Researcher: The target is a bacterial UPF0033 domain-containing protein.

Target sequence: MNSTPVIPEADQSLDVCGLHCPMPLLKAKLALNAMRAGAVLHVCATDAGSWDDFAAYITLSPHQMLHREARTEQFHYWIRKGA

Starting minibinder: GNHPEDGYSADDFITVAIVRILLAIKAYKRGSVKDTIKYIRKLILVIIEYIKNLIRKLKRALQ

Backbone model:
């Protein structure tokens, strides 16, 4: 038996590392709008402000945050496109 | 929504602004003046980016 972390599979990736407010959220919204329902977007950001921004945005949206994690120098989000 | 090739639509900026307003309201309700001011400052950044986007669209329209 092997115990490894399960990271959701992503259908599309978005790299917003190095970008600051409002660019991470703007780019994520644009990417999600172009995706079909059920597809998963992986976002990589370095702005610590993105943590609350994405949480608040997902609350306003039909999308679902499947998983998020804070790593040493990066924040990662897996978001499923809603209807 | 507007087509991605032309950049961001007004709807994109409105959504991002609403996020900042909601976070500011949440901070205000919990009594954090510091965080309330932080999110208002971030809202100003959204407005600036929106104006830059309008100028970009205007330049394209004049070509």
């Amino acid at each position: 038996m092997n115990s490894t972390p399960v990271i959701p599979e992503a259908d599309q990736s978005l790299d917003v590392c190095g970008l600051h407010c409002p660019m991470p959220l703007l780019k994520a919204k644009l990417a999600l709008n172009a995706m079909r329902a059920g597809a998963v977007l992986h976002v990589c950001a370095t702005d610590a402000g993105s943590w609350d921004d994405f949480a608040a945005y997902i609350t306003l949206s039909p999308h679902q945050m499947l998983h998020r994690e804070a790593r040493t120098e990066q924040f990662h989000y897996w978001i499923r496109k809603g209807a | 929504g507007n087509h991605p090739e032309d950049g961001y639509s007004a709807d994109d900026f409105i959504t991002v602004a609403i996020v900042r307003i909601l976070l500011a309201i949440k901070a205000y309700k919990r009594g954090s003046v510091k965080d309330t001011i932080k999110y208002i400052r971030k809202l100003i950044l959204v407005i600036i980016e929106y104006i830059k986007n309008l100028i970009r669209k205007l330049k394209r329209a004049l070509q």

Modeller: All the structures and binding effects discussed here are computed predictions, not measurements.

Researcher: Explain briefly how changing the binder's D to A at position 12 and L to D at position 23 affects binding.

Modeller: The pair erodes predicted binding, so the starting design remains the parent. In the binder's first helix, A12 still touches target K29 but cannot form aspartate's salt bridge. Binder L23 rests against target D52 and A56, whereas D23 only grazes A56, and its charge probably suits this acidic neighbourhood poorly.

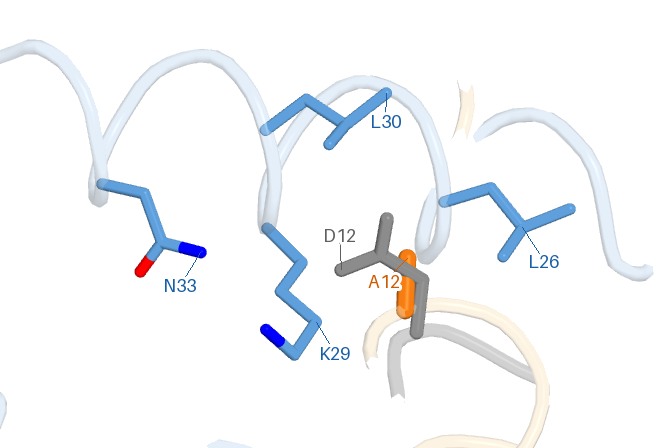
D to A at position 12 near target K29, with the old side chain gray, the new one orange and target residues blue. Only one of the repeated predictions is pictured each time, with dashes for its possible hydrogen bonds; the text counts only contacts that most of the models share.

Researcher: Are D to R at position 11 and T to I at position 15 likely to make the binder stickier?

Modeller: No, it is predicted to be less sticky, and neither is kept. Binder I15 retains threonine's contacts with target K29 and Y57, while R11 replaces a salt bridge to K29 with a nearby positive charge. Repulsion is plausible, though either mutation could contribute.

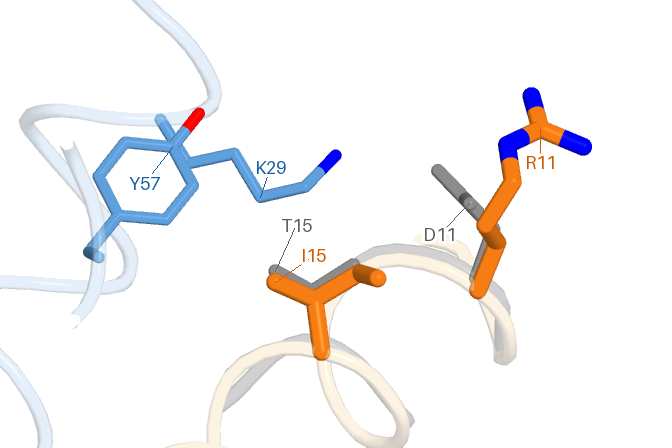
D to R at position 11 and T to I at position 15, with target K29 and Y57.

Researcher: So if I introduce I to K at position 18 and V to T at position 46, does binding go down?

Modeller: No, predicted binding goes up, and this candidate becomes the parent. Binder position 18 goes from packing against target L60 to brushing it. Position 46, in the second helix, trades packing against target P22 for light contact with C21 and P22. These looser contacts don't explain the gain.

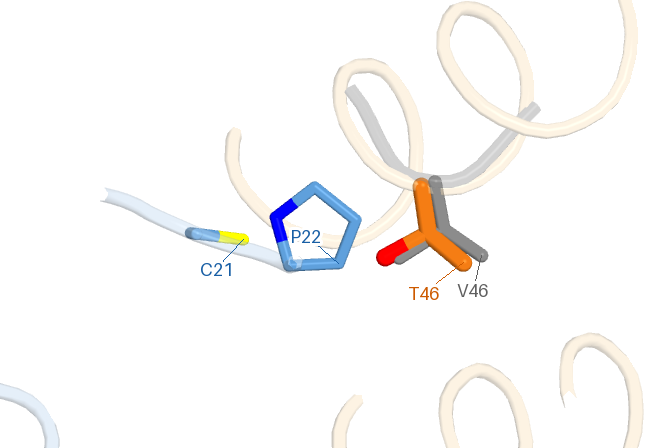
V to T at position 46, beside target C21 and P22.

Researcher: How do G to N at position 7 and D to R at position 12 change binding?

Modeller: They boost modelled binding, and both carry forward. Binder loop position 7 loses its faint contact with target L30. R12 gives up the salt bridge to target K29 and lies against L26, which binder Y8 and F13 leave. Binder V16 and L22 pick up target P22 and T59, respectively. Neither mutation can be credited alone.

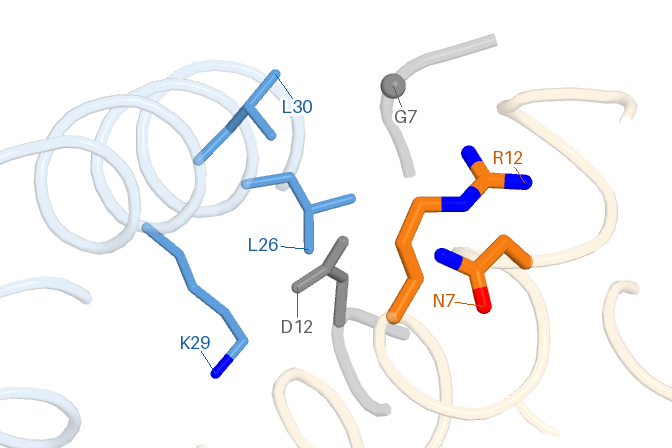
G to N at position 7 and D to R at position 12, with target L26, K29 and L30.

Researcher: Is R to Y at position 20 likely to make the binder stickier?

Modeller: Yes, it is predicted to be stickier, and Y20 joins the parent. The arginine only skims target C21, P22 and D53. Tyrosine packs against C21, L25 and D53 and hydrogen-bonds to D53, suggesting that a broad ring fits this partly nonpolar patch better. Among other shifts, binder F13 regains target L26.

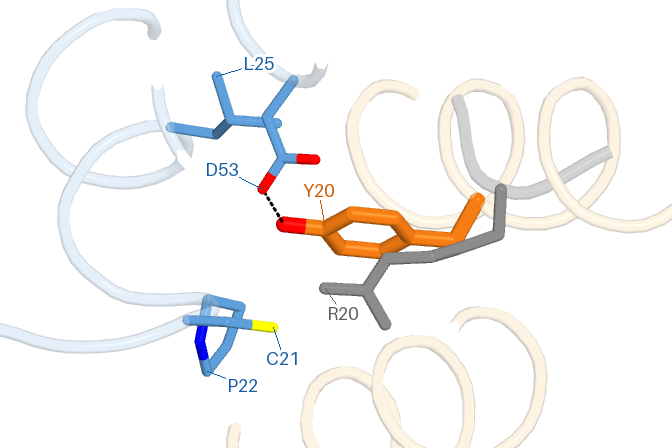
R to Y at position 20, among target C21, P22, L25 and D53.

Researcher: If I introduce V to I at position 16 and L to R at position 23, does binding drop?

Modeller: Yes, predicted binding drops sharply, so the parent stays. There, binder V16 sits against target L25 and L26, and binder L23 against target A56. Larger side chains may crowd these spots, but the candidate has no reliable bound arrangement from which to judge.

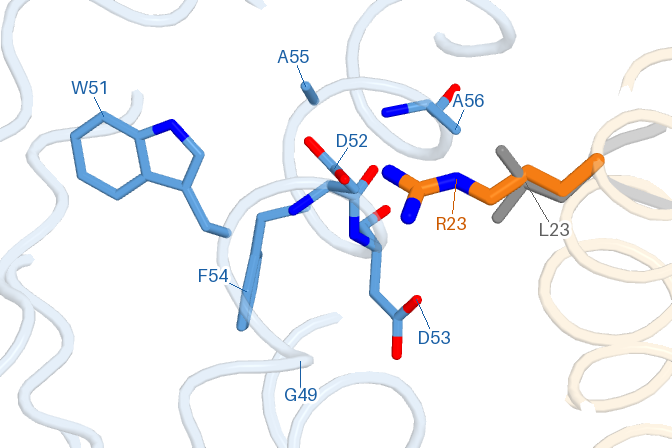
L to R at position 23, overlaid on the parent's pose near target D52, D53 and A56.

Researcher: What do T to Q at position 15 and K to Y at position 18 do to binding?

Modeller: They erode predicted binding severely and are discarded. Binder Q15 gains a hydrogen bond to target K29 but loses Y57, and binder D11 loses its salt bridge to K29. Y18 finds no lasting contact, where lysine brushed target L60. The new hydrogen bond apparently cannot offset the losses.

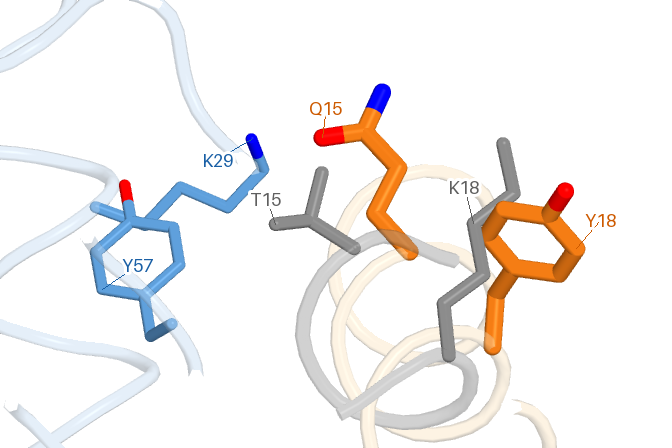
T to Q at position 15 and K to Y at position 18, with target K29 and Y57.

Researcher: Is L to D at position 23, by itself, likely to make the binder stickier?

Modeller: No, it is expected to be far less sticky, so leucine stays. Close contact with target A56 fades to a graze, and binder V19 loses target L25. A short, charged side chain is probably a poor cover for alanine's methyl group.

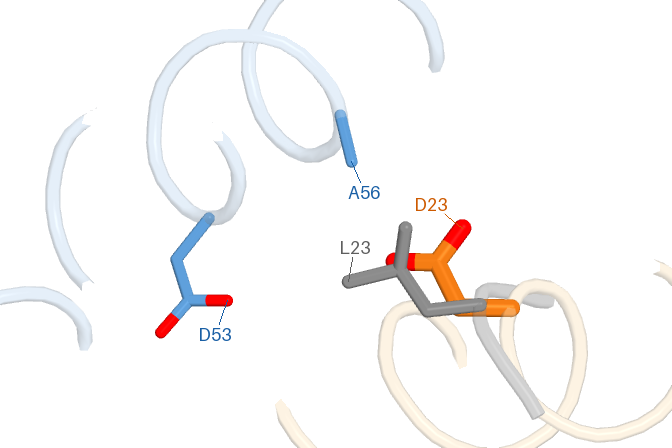
L to D at position 23, beside target D53 and A56.

Researcher: With D to E at position 11 and Y to F at position 20, does binding go down?

Modeller: No, predicted binding holds about steady, and the parent is unchanged. Binder E11 keeps the salt bridge to target K29. F20 still covers target C21, L25 and D53 without the hydrogen bond, which suggests the ring matters more than the hydroxyl.

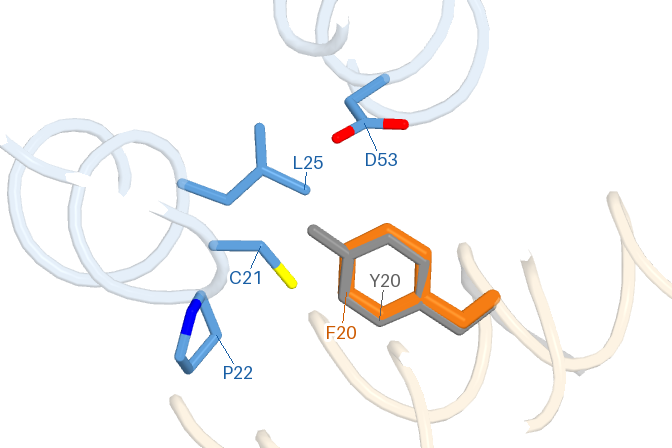
Y to F at position 20, among target C21, P22, L25 and D53.

Researcher: Explain how E to M at position 49 changes binding.

Modeller: It weakens computed binding and is not kept. Binder E49 lies against target P22, M23 and L26, while methionine retains only P22 and M23. A greasier side chain evidently need not fit a nonpolar patch better.

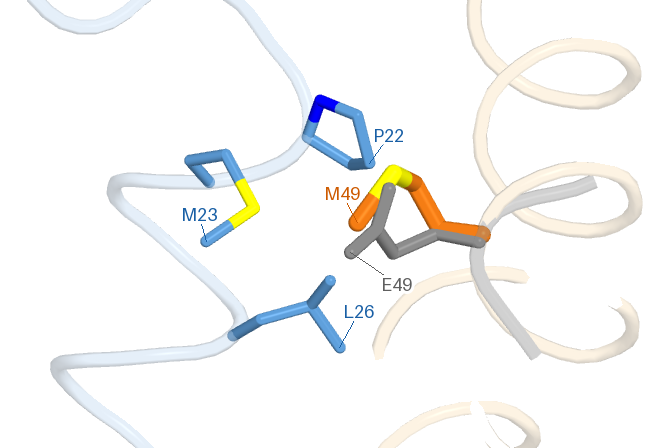
E to M at position 49, with target P22, M23 and L26.

Researcher: Would D to E at position 11 with Y to L at position 20 make the binder stickier?

Modeller: No, the prediction is much less sticky, and the parent stands. Binder E11 again pairs with target K29, but L20 hardly reaches C21 and D53 and misses L25. This candidate differs from the phenylalanine one only at position 20, so the loss points to leucine, which presumably cannot fill the ring's place.

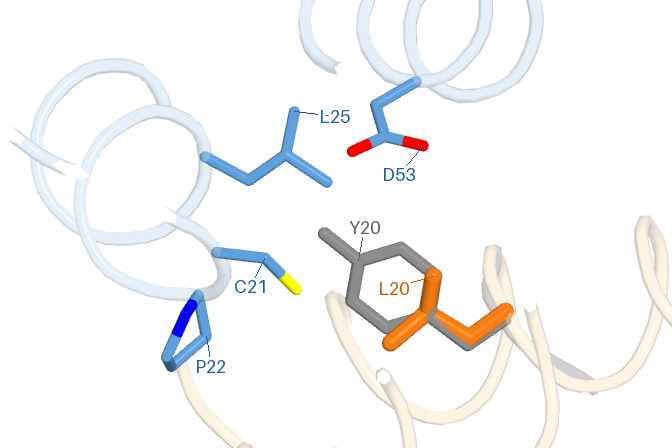
Y to L at position 20, among target C21, P22, L25 and D53.

Researcher: So if I introduce T to L at position 15, does binding go down?

Modeller: Yes, modelled binding falls steeply, so threonine stays. Leucine touches the same target residues, K29 and Y57, but binder D11 loses its salt bridge to K29, as in the glutamine candidate. Extra bulk here may disturb that pairing.

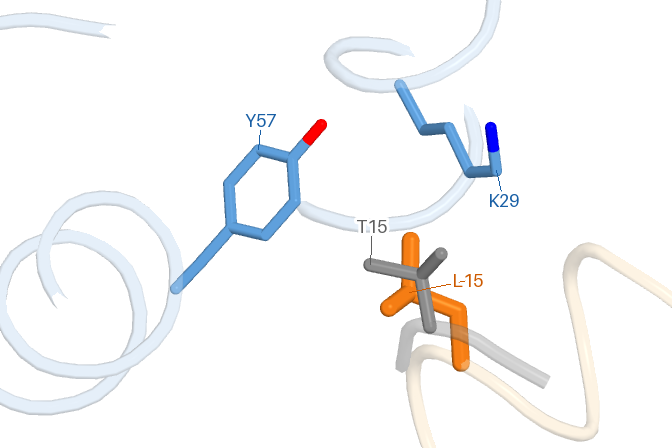
T to L at position 15, beside target K29 and Y57.

Researcher: How do T to S at position 15 and L to A at position 45 affect binding?

Modeller: They erode predicted binding, and neither carries forward. Binder S15 keeps target K29 but loses Y57, perhaps for lack of threonine's methyl group. Position 45 only brushes target C21 and P22 with either side chain, though alanine could still contribute to the loss.

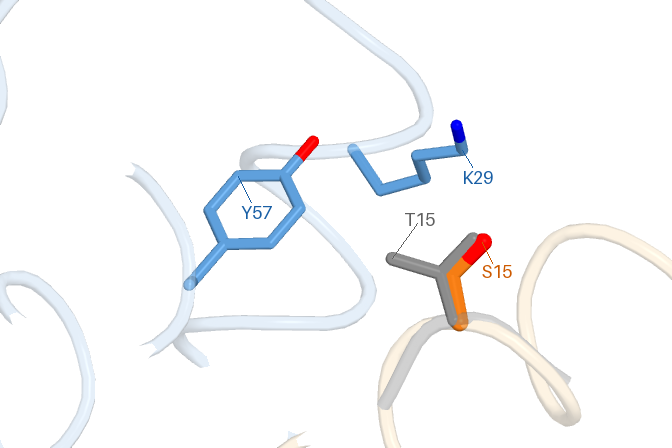
T to S at position 15, beside target K29 and Y57.

Researcher: Are Y to R at position 20 and L to V at position 22 likely to make the binder stickier?

Modeller: No, it is predicted to be less sticky, so the parent holds. Binder R20 forms a salt bridge with target D53 but gives up the ring's packing against C21 and L25. Binder V22 keeps target L60 and adds A56. Losing the ring is the likelier cause, given the earlier single mutation at position 20.

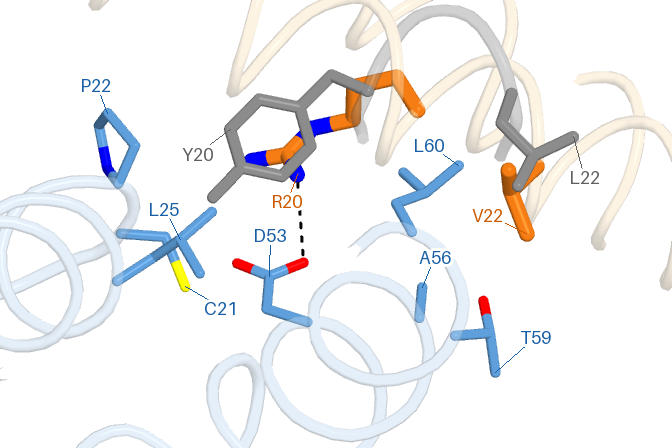
Y to R at position 20 and L to V at position 22, with target C21, L25, D53, A56 and L60.

Researcher: If I introduce R to A at position 12 and Y to R at position 20, does binding drop?

Modeller: Yes, computed binding drops a long way, and both are discarded. Binder A12 keeps target K29 but loses L26, and R20 again swaps ring packing for a salt bridge to target D53. Binder K42 loses its own bridge to D53, so arginine may merely displace an existing partner.

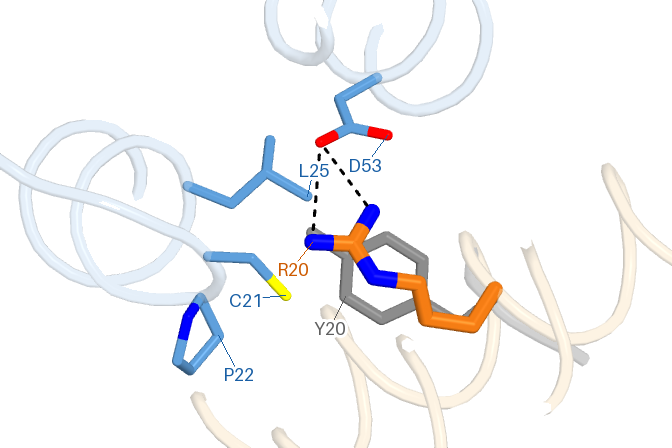
Y to R at position 20, among target C21, P22, L25 and D53.

Researcher: Explain what K to E at position 42 and E to K at position 49 do to binding.

Modeller: They greatly erode predicted binding, leaving the parent in place. Its K42 touches target C21 and pairs with D53, while its E49 lies against target P22, M23 and L26. The candidate cannot be placed on the target with confidence, so repulsion between binder E42 and target D53 is only a guess.

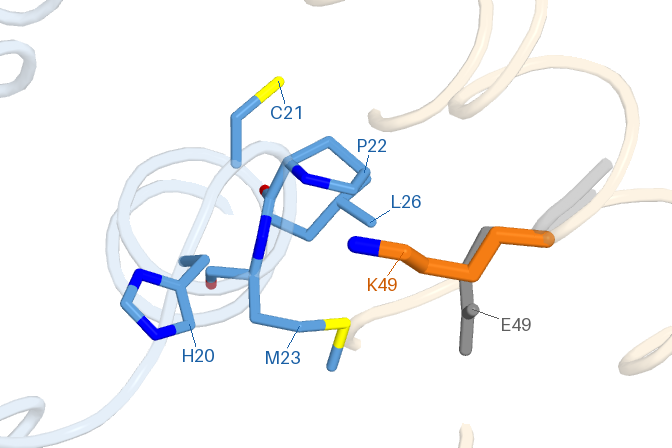
E to K at position 49, overlaid on the parent's pose near target P22, M23 and L26.

Researcher: Would R to D at position 12 and A to G at position 17 make the binder stickier?

Modeller: Yes, it is expected to be stickier, and this becomes the parent. Binder D12 leaves target L26 and restores the salt bridge to K29. In the binder's loop, D6 gains a salt bridge to target K27 and contact with L30, while Y8 regains target M23. Position 17 has no stable target contact either way, but glycine may act indirectly. Since the opposite swap at position 12 also belonged to an improved candidate, aspartate cannot simply take the credit.

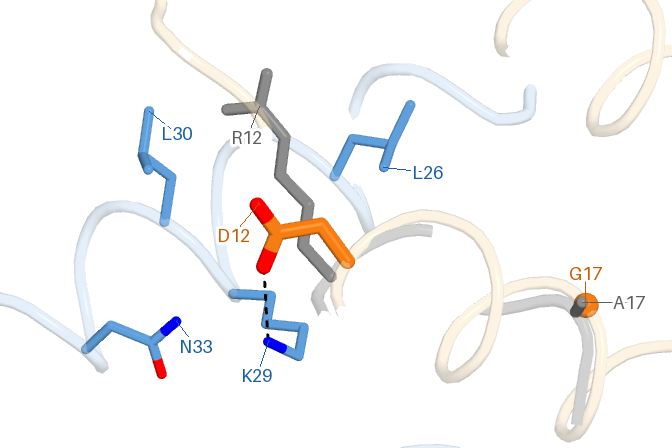
R to D at position 12 and A to G at position 17, with target L26, K29, L30 and N33.

Researcher: With F to M at position 13 and T to S at position 15, does binding go down?

Modeller: Yes, predicted binding drops, and neither is kept. Binder M13 touches target L26 as phenylalanine does. S15 again loses target Y57, and binder V19 loses target L60. Serine is a plausible cause, although no candidate isolates it.

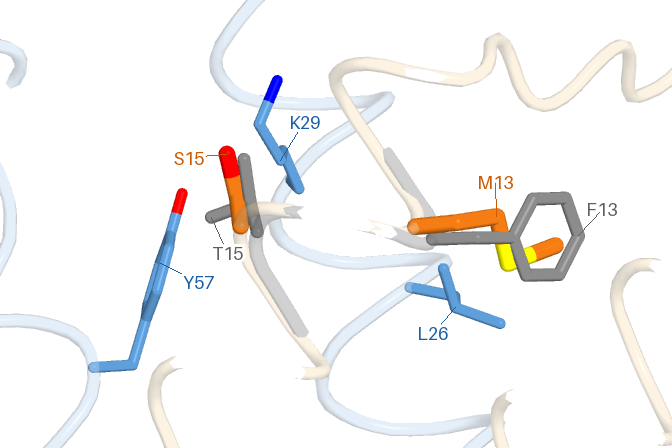
F to M at position 13 and T to S at position 15, with target L26, K29 and Y57.

Researcher: Which design comes out best overall?

Modeller: The current parent, which has a confidently modelled interface and is predicted to bind far better than the start. It carries G to N at position 7, A to G at position 17, I to K at position 18, R to Y at position 20 and V to T at position 46.

Final sequence: GNHPEDNYSADDFITVGKVYILLAIKAYKRGSVKDTIKYIRKLILTIIEYIKNLIRKLKRALQ

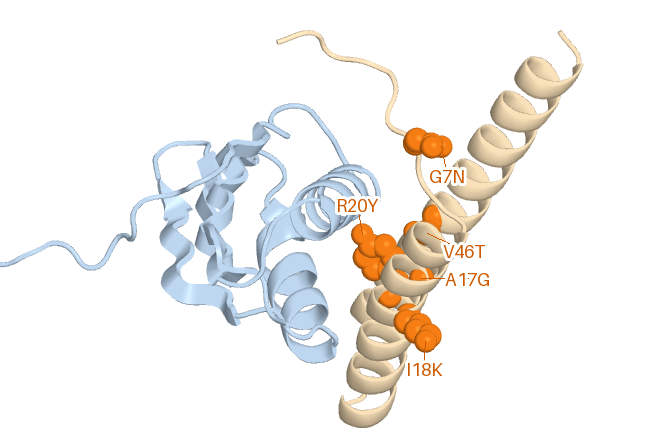
The final complex, with the target pale blue, the binder pale orange and side chains that differ from the start as orange spheres.

Researcher: What does this target want from a binder?

Modeller: The predictions favor nonpolar packing flanked by complementary charges. Binder Y8, F13, V16, V19 and L22 cover target M23, L25, L26, L30, Y57 and L60, while binder L45, T46 and E49 line the target stretch from C21 to M23. Acidic binder residues 6, 11 and 12 meet target K27 and K29, although position 12 also accommodates arginine. Binder K42 pairs with target D53.

The clearest preferences are an aromatic ring at binder position 20 against target L25 and D53, threonine at position 15 against target K29 and Y57, and leucine at position 23 over target A56. The predictions disfavor leucine or arginine at 20, leucine at 15, aspartate at 23 and methionine at 49. From paired mutations only, they also argue against isoleucine, glutamine or serine at 15, arginine at 23, and charge reversals at 11, 42 and 49.